Edits to a minibinder against a Fusobacterium helix-turn-helix protein

An exposed strand edge poses a double chemical problem: its backbone needs hydrogen-bond partners, while the nonpolar and charged side chains around it need compatible neighbors. Here a 66-residue minibinder was modelled against such a site on a Fusobacterium helix-turn-helix type 11 domain-containing protein. All structures and binding effects described are computed predictions, not measurements.

Target sequence: MLYEDFINSNIALNLKKKFRNNFFSGWGKGNNINEARHNAEKSYIKNKETNTEVIYLVSNNSETILSEINAKKKKNIEIIEKLKKLNITKQNSEKLIELFKNQEKVSCANLANYLNISERTANRLLLKLEENNLAISNLIKINRGRPKKIYTFSF

Starting binder: QPFDYFVIYIFISPNDGPPEEFEFIKEPDKPHWLIKRTNDDEDYSEEDKKTYEEIFDYLKEFINEN

Here is the predicted structure of the unmutated complex.
């Protein structure tokens, strides 16, 4: 079993569901037992502070939320928070995340159609994303006409 | 192909008592995880002993299934 399989598993949440009342847990990762134990103790203390609501996997340089709801929602919330700082609505942020998950490369026309906005407005949005290192653009040649600008998401 | 090496350590307290501790070791060249329960104190109540055994069995099954 790989580390990413462990992170994406529901093991901690399933344990909590199985052993309901007063279940506290701390999960630590390390390069040796002593590091892992120290990190698990930090995680255990944090879990008790949240009254079992949040379960962390603590490593030397990071904390990962192991609860199914928190892991997926936190990632999307962080992306939405970044987009909110650029004055992008929550609704448009959710659509933008979905579009880039379904399409690796997005043109201005694709975005305009997907958000039901003008191409001028979509272009301003894509330029804003690029200026803030949230998207990368490339030019592709078409046999006839001007080169087209294609964007990929940098998340 | 290279495999990630890591140790996972777990504190679990199902009854707001002293936590039980478990360690999981994945070595790159080993096909399975080593799992060890580190605190097998006879001072635990019979209910707590049973609960910790169930947790340990669940953790072993999870590791072997994945």
């Amino acid at each position: 079993m790989l580390y990413e399989d462990f992170i994406n598993s529901n093991i901690a949440l399933n344990l909590k569901k199985k052993f309901r009342n007063n279940f506290f847990s701390g999960w630590g990762k390390g390069n040796n037992i002593n590091e892992a134990r120290h990190n698990a103790e930090k995680s255990y203390i944090k879990n008790k502070e949240t009254n079992t609501e949040v379960i962390y996997l603590v490593s030397n340089n990071s904390e990962t939320i192991l609860s199914e709801i928190n892991a997926k929602k936190k990632k999307n919330i962080e992306i939405i928070e970044k987009l909110k700082k650029l004055n992008i609505t929550k609704q448009n942020s959710e659509k933008l995340i979905e579009l880039f998950k379904n399409q690796e490369k997005v043109s201005c026309a694709n975005l305009a159609n997907y958000l039901n906005i003008s191409e001028r407005t979509a272009n301003r949005l894509l330029l804003k994303l690029e200026e803030n290192n949230l998207a990368i653009s490339n030019l592709i040649k078409i046999n006839r006409g001007r080169p087209k600008k294609i964007y990929t998401f940098s998340f | 192909q290279p495999f990630d090496y890591f140790v996972i350590y777990i504190f679990i307290s199902p009854n707001d008592g002293p936590p039980e501790e478990f360690e999981f070791i994945k070595e790159p060249d080993k096909p399975h995880w080593l799992i060890k329960r580190t605190n097998d104190d006879e001072d635990y109540s019979e209910e707590d002993k049973k609960t910790y055994e169930e947790i340990f069995d669940y953790l072993k099954e999870f590791i072997n299934e994945n």

The binder's first strand paired with the target backbone from F24 to G30, while its second strand and helix covered the flanks. Each trial edited the parent sequence, meaning the best binder up to that point.

1. S13D with F62L likely left complex formation about unaffected, and the parent sequence was kept. On the first strand, D13 exchanged a backbone hydrogen bond to target F24 for one to N22 and left target Y44. In the helix, the smaller L62 kept target I11 but lost M1 and S9.

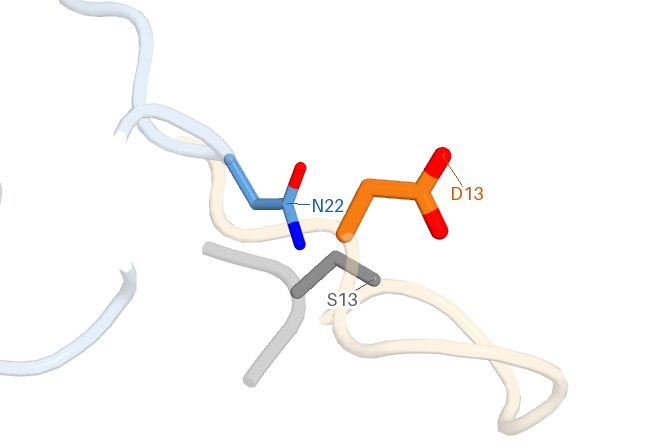
S13D near target N22, with the old binder overlaid on the new pose; old side chains are gray, new ones orange and target residues blue. Only one of the repeated predictions is pictured each time, with dashes for its possible hydrogen bonds; the description keeps to bonds found in a majority of the models.

2. The variant with F6M, I8V, P14W and N15Q had similar predicted affinity to the parent sequence and was not adopted. Along the first strand, M6 preserved contacts with target Y3 and K29, while V8 lost K29. W14 reached target F23, and Q15 formed a backbone hydrogen bond with target N22. Gains and losses may have cancelled.

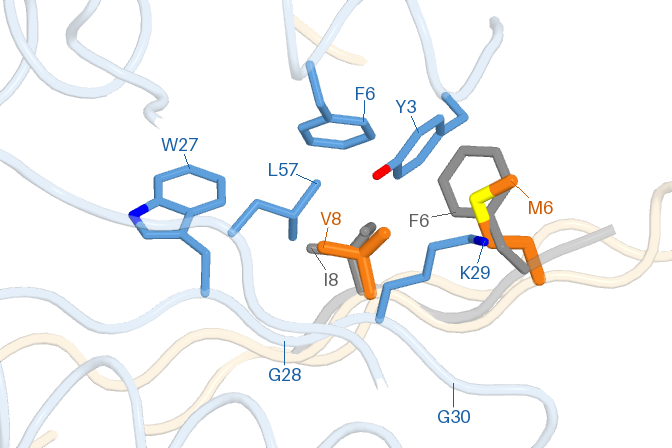
F6M and I8V among target Y3, F6, W27 and K29.

3. I12Y with W33D pushed predicted binding downward. On the first strand, Y12 added target F19 to its F23 contact, but in a loop D33 lost the tryptophan's contact with target M1. Placing polar groups beside nonpolar surface may have been costly at either position.

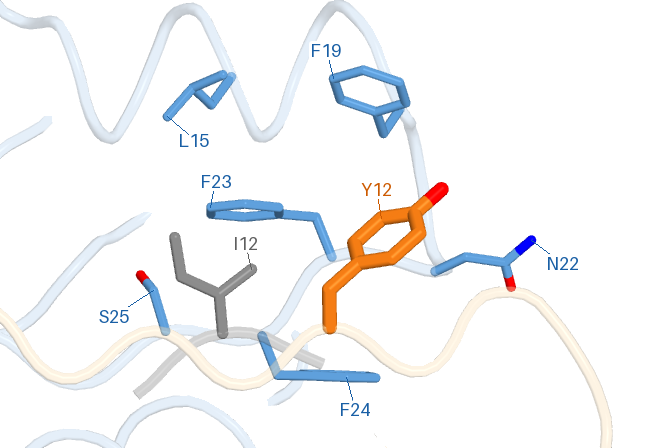
I12Y beside target L15, F19 and F23.

4. F6Y with I10L likely favored complex formation, and this variant became the parent sequence. Both first-strand residues kept a partner: Y6 lay against target Y3, though no longer K29, and L10 against target W27. Further along, binder I12 reached target S25, and binder S13 and N15 gained hydrogen bonds to target Y44 and N22, respectively. The strand may have seated better, but neither edit was tested alone.

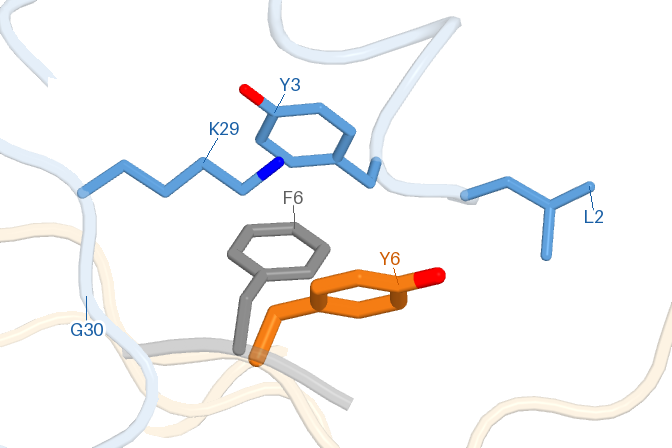
F6Y near target Y3 and K29.

5. The variant with I12Y and P19L had lower predicted affinity than the parent sequence. Y12 lost target S25 and only grazed F23, loop residue L19 left target Y44, and the binder shifted. Both variants carrying I12Y had fared worse, suggesting that this strand position suited a compact aliphatic side chain.

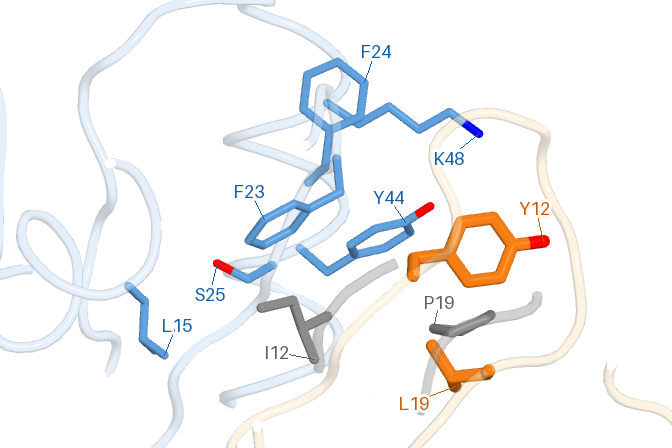
I12Y and P19L with target F23, S25 and Y44.

6. Y9M with F24H pushed predicted binding sharply downward, and no reliable bound arrangement emerged. In the parent sequence, Y9 had spanned target I33, A36, R37 and A40, while binder F24, on the second strand, had rested against target F6 and W27. Losing either broad ring surface could have contributed.

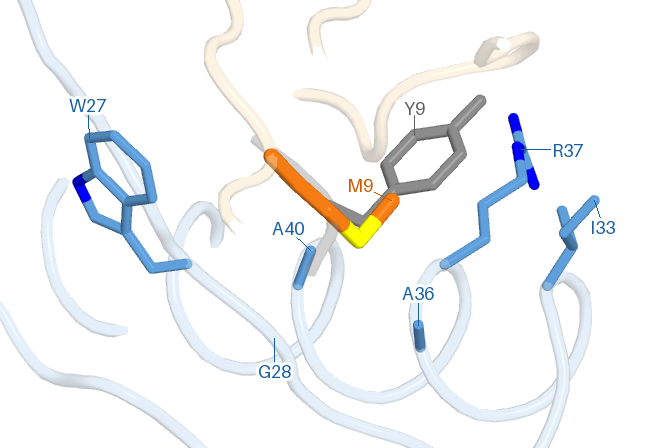
Y9M overlaid on the earlier pose, near target I33, A36, R37 and A40.

7. F11I with I55M likely favored complex formation, and both were carried forward. Binder I11 gave up target R37 but kept A40, E41, Y44 and the backbone hydrogen bond to G26. In the helix, M55 extended from target F19 to L15 and F23. Flexible methionine may have filled this hydrophobic patch better, and β-branched isoleucine generally suits strands.

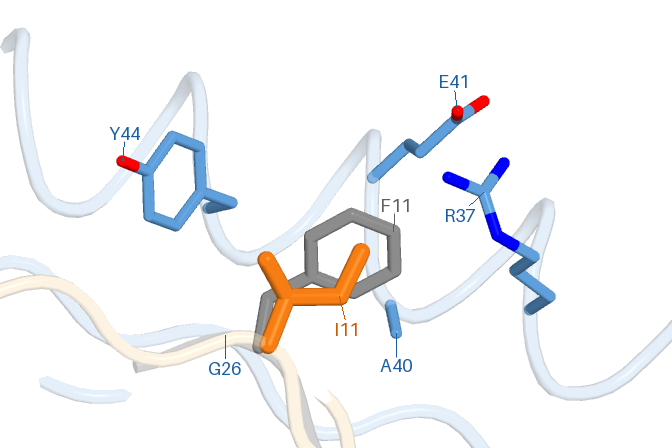
F11I beside target G26, R37, A40, E41 and Y44.

8. The variant with Y9Q, S13A, F24W and F62G had much lower predicted affinity than the parent sequence. Q9 lost target I33, A13 could not hydrogen-bond to target Y44, and W24 still met target W27. G62 gave up target S9, I11 and N14, and glycine also tends to destabilize helices. These costs could not be separated.

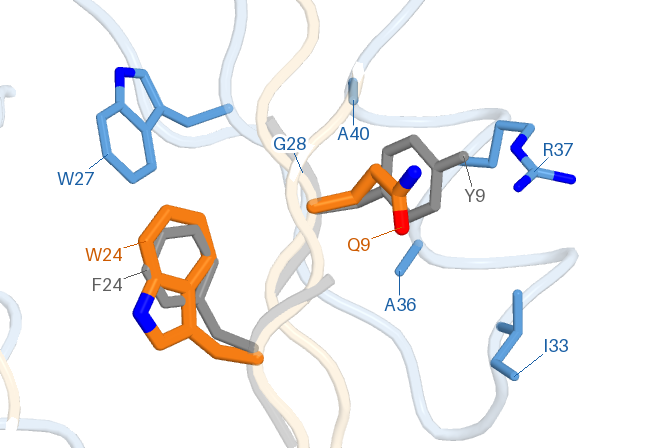
Y9Q and F24W near target W27, I33, A36 and R37.

9. K26I with E54Q pushed predicted binding steeply downward. On the second strand, I26 gained target Y3, while binder I8 lost it. In the helix, Q54 largely withdrew from target F19, and binder I12 and P14 lost target S25 and F23, respectively. The new contact apparently did not offset this loosening.

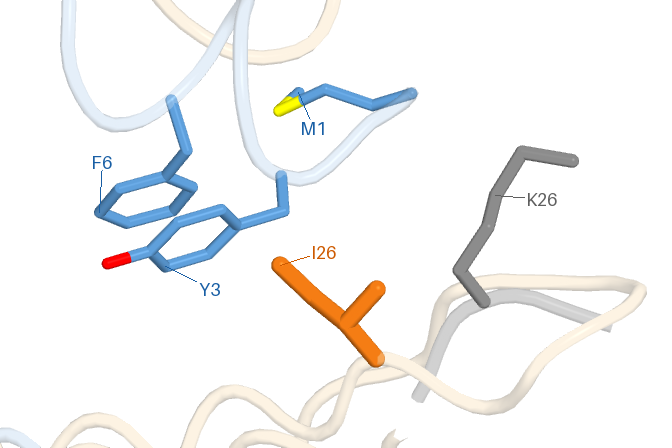
K26I near target M1, Y3 and F6.

10. F3K with P19M likely disfavored complex formation. Of these two loop residues, K3 mostly lost the ring's contact with target N31, and M19, like the proline, had no stable partner. The binder shifted, with Y5 replacing V7 as the backbone partner of target G30, suggesting a slip in strand register.

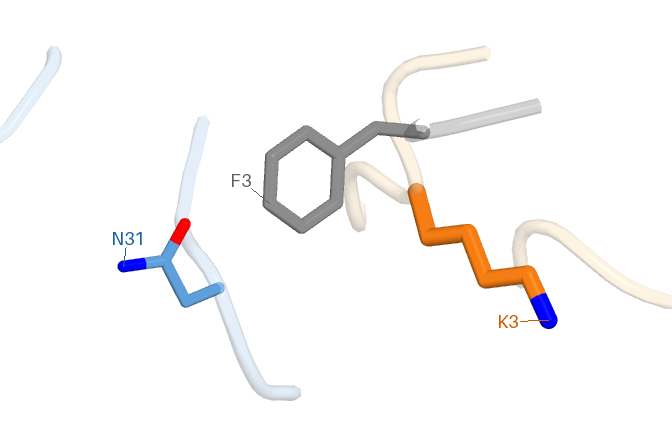
F3K beside target N31.

11. The variant with Y9Q and L59W had lower predicted affinity than the parent sequence. Q9 bonded to the backbone of target G26 instead of G28 and, of its helix contacts, kept only A40. W59, in the binder helix, kept target I11 but traded L15 for F6. Losing the tyrosine ring or adding helix bulk may have driven this two-residue slip.

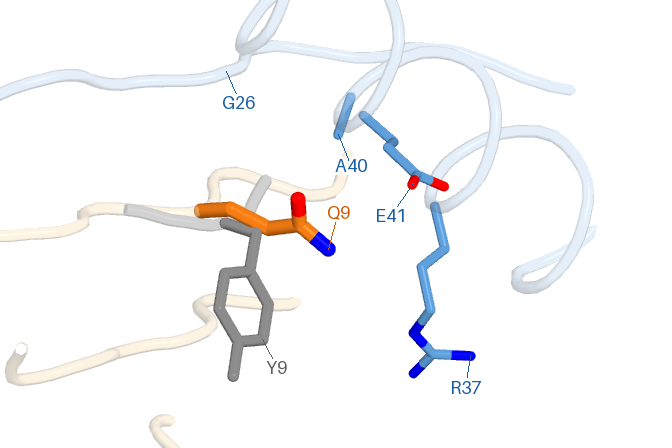
Y9Q near target G26, R37 and A40, with the old binder overlaid on the new pose.

12. L10F with L59M pushed predicted binding downward. F10 touched target I11, L15, F23 and S25 as well as W27, while M59 lost target L15. The strand slipped again, pulling binder V7 from target G30, N32 and I33. The ring's wider reach thus came with displacement, perhaps because it was too large for the original position.

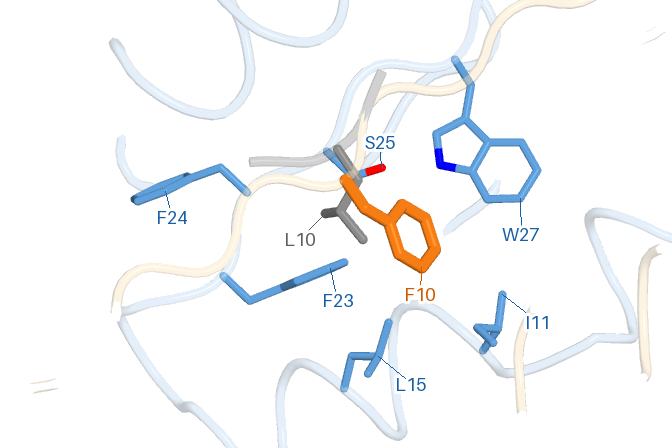
L10F among target I11, L15, F23 and W27, with the old binder overlaid on the new pose.

13. I8V with F24V likely disfavored complex formation strongly. V8 kept target F6 and W27 but lost Y3 and K29, and V24 no longer reached target W27. Because I8V had been tolerated among other edits in trial 2, suspicion fell more on F24V, or on shrinking both side chains around the same tryptophan.

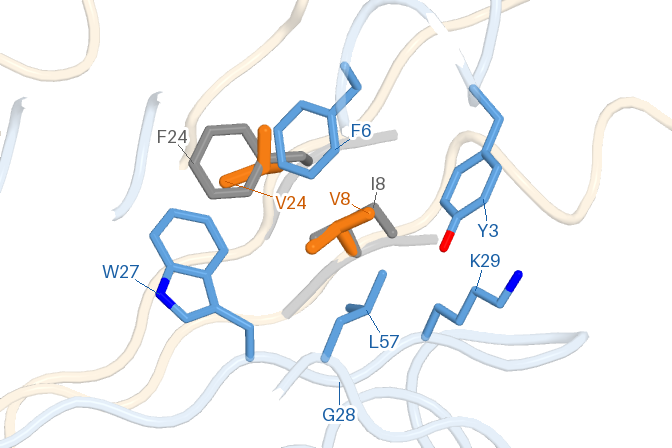
I8V and F24V near target Y3, F6, W27 and K29.

14. The variant with Y9R, E21R, K26I and F62W had far lower predicted affinity than the parent sequence. On the second strand, R21 lost the glutamate's salt bridge to target R37. R9 paired with target E41 but sat near the like-charged R37, a probable repulsion. I26 reached target Y3 and F6, and W62 gained M1 and F6 while losing N14, all in a slipped register.

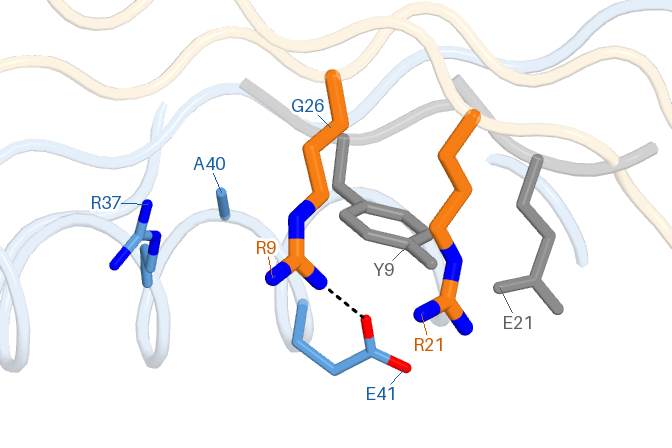
Y9R and E21R near target R37 and E41, with the old binder overlaid on the new pose.

15. V7I, E23L, D43E and Y58F together pushed predicted binding upward, giving a new parent sequence. I7 kept its backbone hydrogen bond to target G30 and contacts with N32 and I33, but lost A36. L23, on the second strand, still met target I33. F58 kept target N14, L15, K18 and F19, and loop residue E43 stayed clear of the target. The contacts did not explain the gain, though shedding polar groups beside nonpolar surface may have helped.

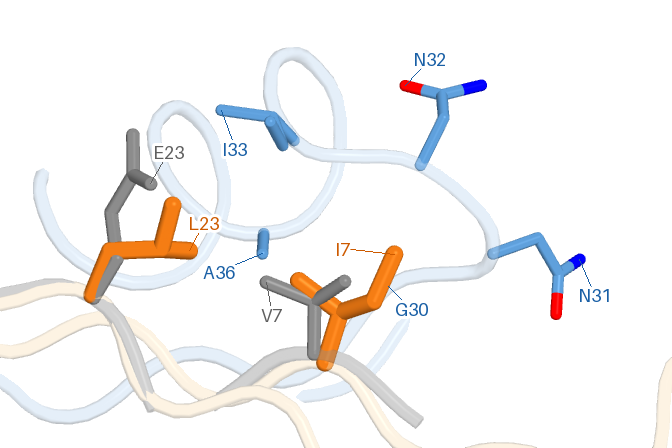
V7I and E23L beside target G30, N32, I33 and A36.

16. E21Q with E54N likely disfavored complex formation strongly. Neutral Q21 lost the salt bridge to target R37, and N54 moved from target F19 to M1 as the binder shifted. The lost charge pairing and asparagine's poor helix propensity were both plausible causes.

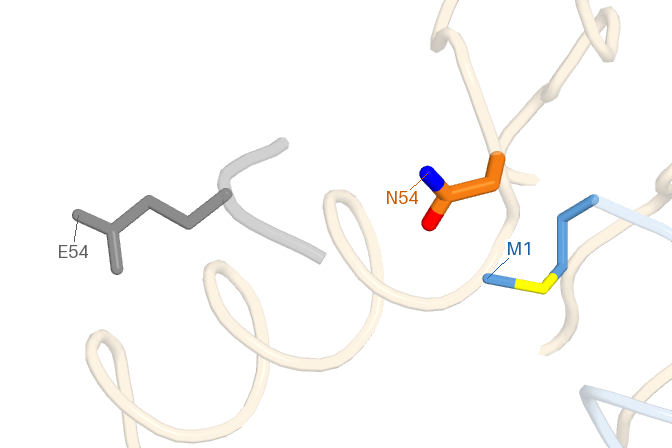
E54N near target M1, with the old binder overlaid on the new pose.

The best design came from trial 15 and carried F6Y, V7I, I10L, F11I, E23L, D43E, I55M and Y58F. It had a confidently modelled interface and was predicted to bind far better than the starting binder.

Final binder: QPFDYYIIYLIISPNDGPPEEFLFIKEPDKPHWLIKRTNDDEEYSEEDKKTYEEMFDFLKEFINEN

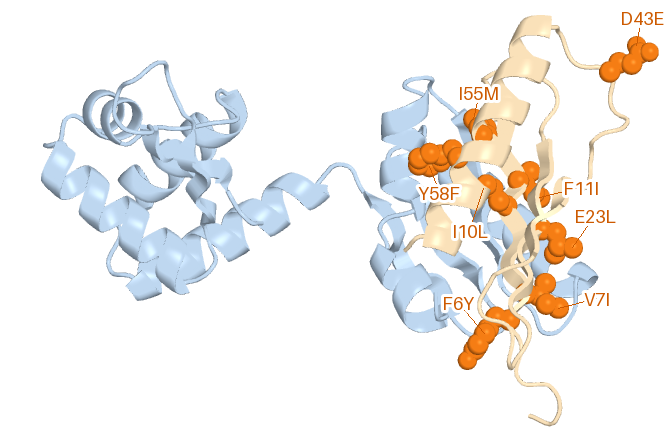
The final complex, with the target pale blue, the binder pale orange and side chains differing from the start as orange spheres.

The predictions favored a strand held in register, with binder positions 7, 9, 11 and 13 hydrogen-bonded to the backbone of target G30, G28, G26 and F24. They favored aliphatic side chains at binder 7, 8 and 10 to 12, tyrosine at 9 across the target helix, and phenylalanine at 24 against target W27. Binder E21 supplied an acid for target R37, and L23 a nonpolar partner for target I33. In the binder helix, hydrophobic M55, F58, L59 and F62 covered target I11, L15, F19 and F23.

Although edits were always tested in combination, the predictions argued against replacing binder Y9, E21, F24 or E54, against isoleucine at 26, and against aromatic rings at 10 or 12. Extra contacts were a poor guide when they came with a shifted strand.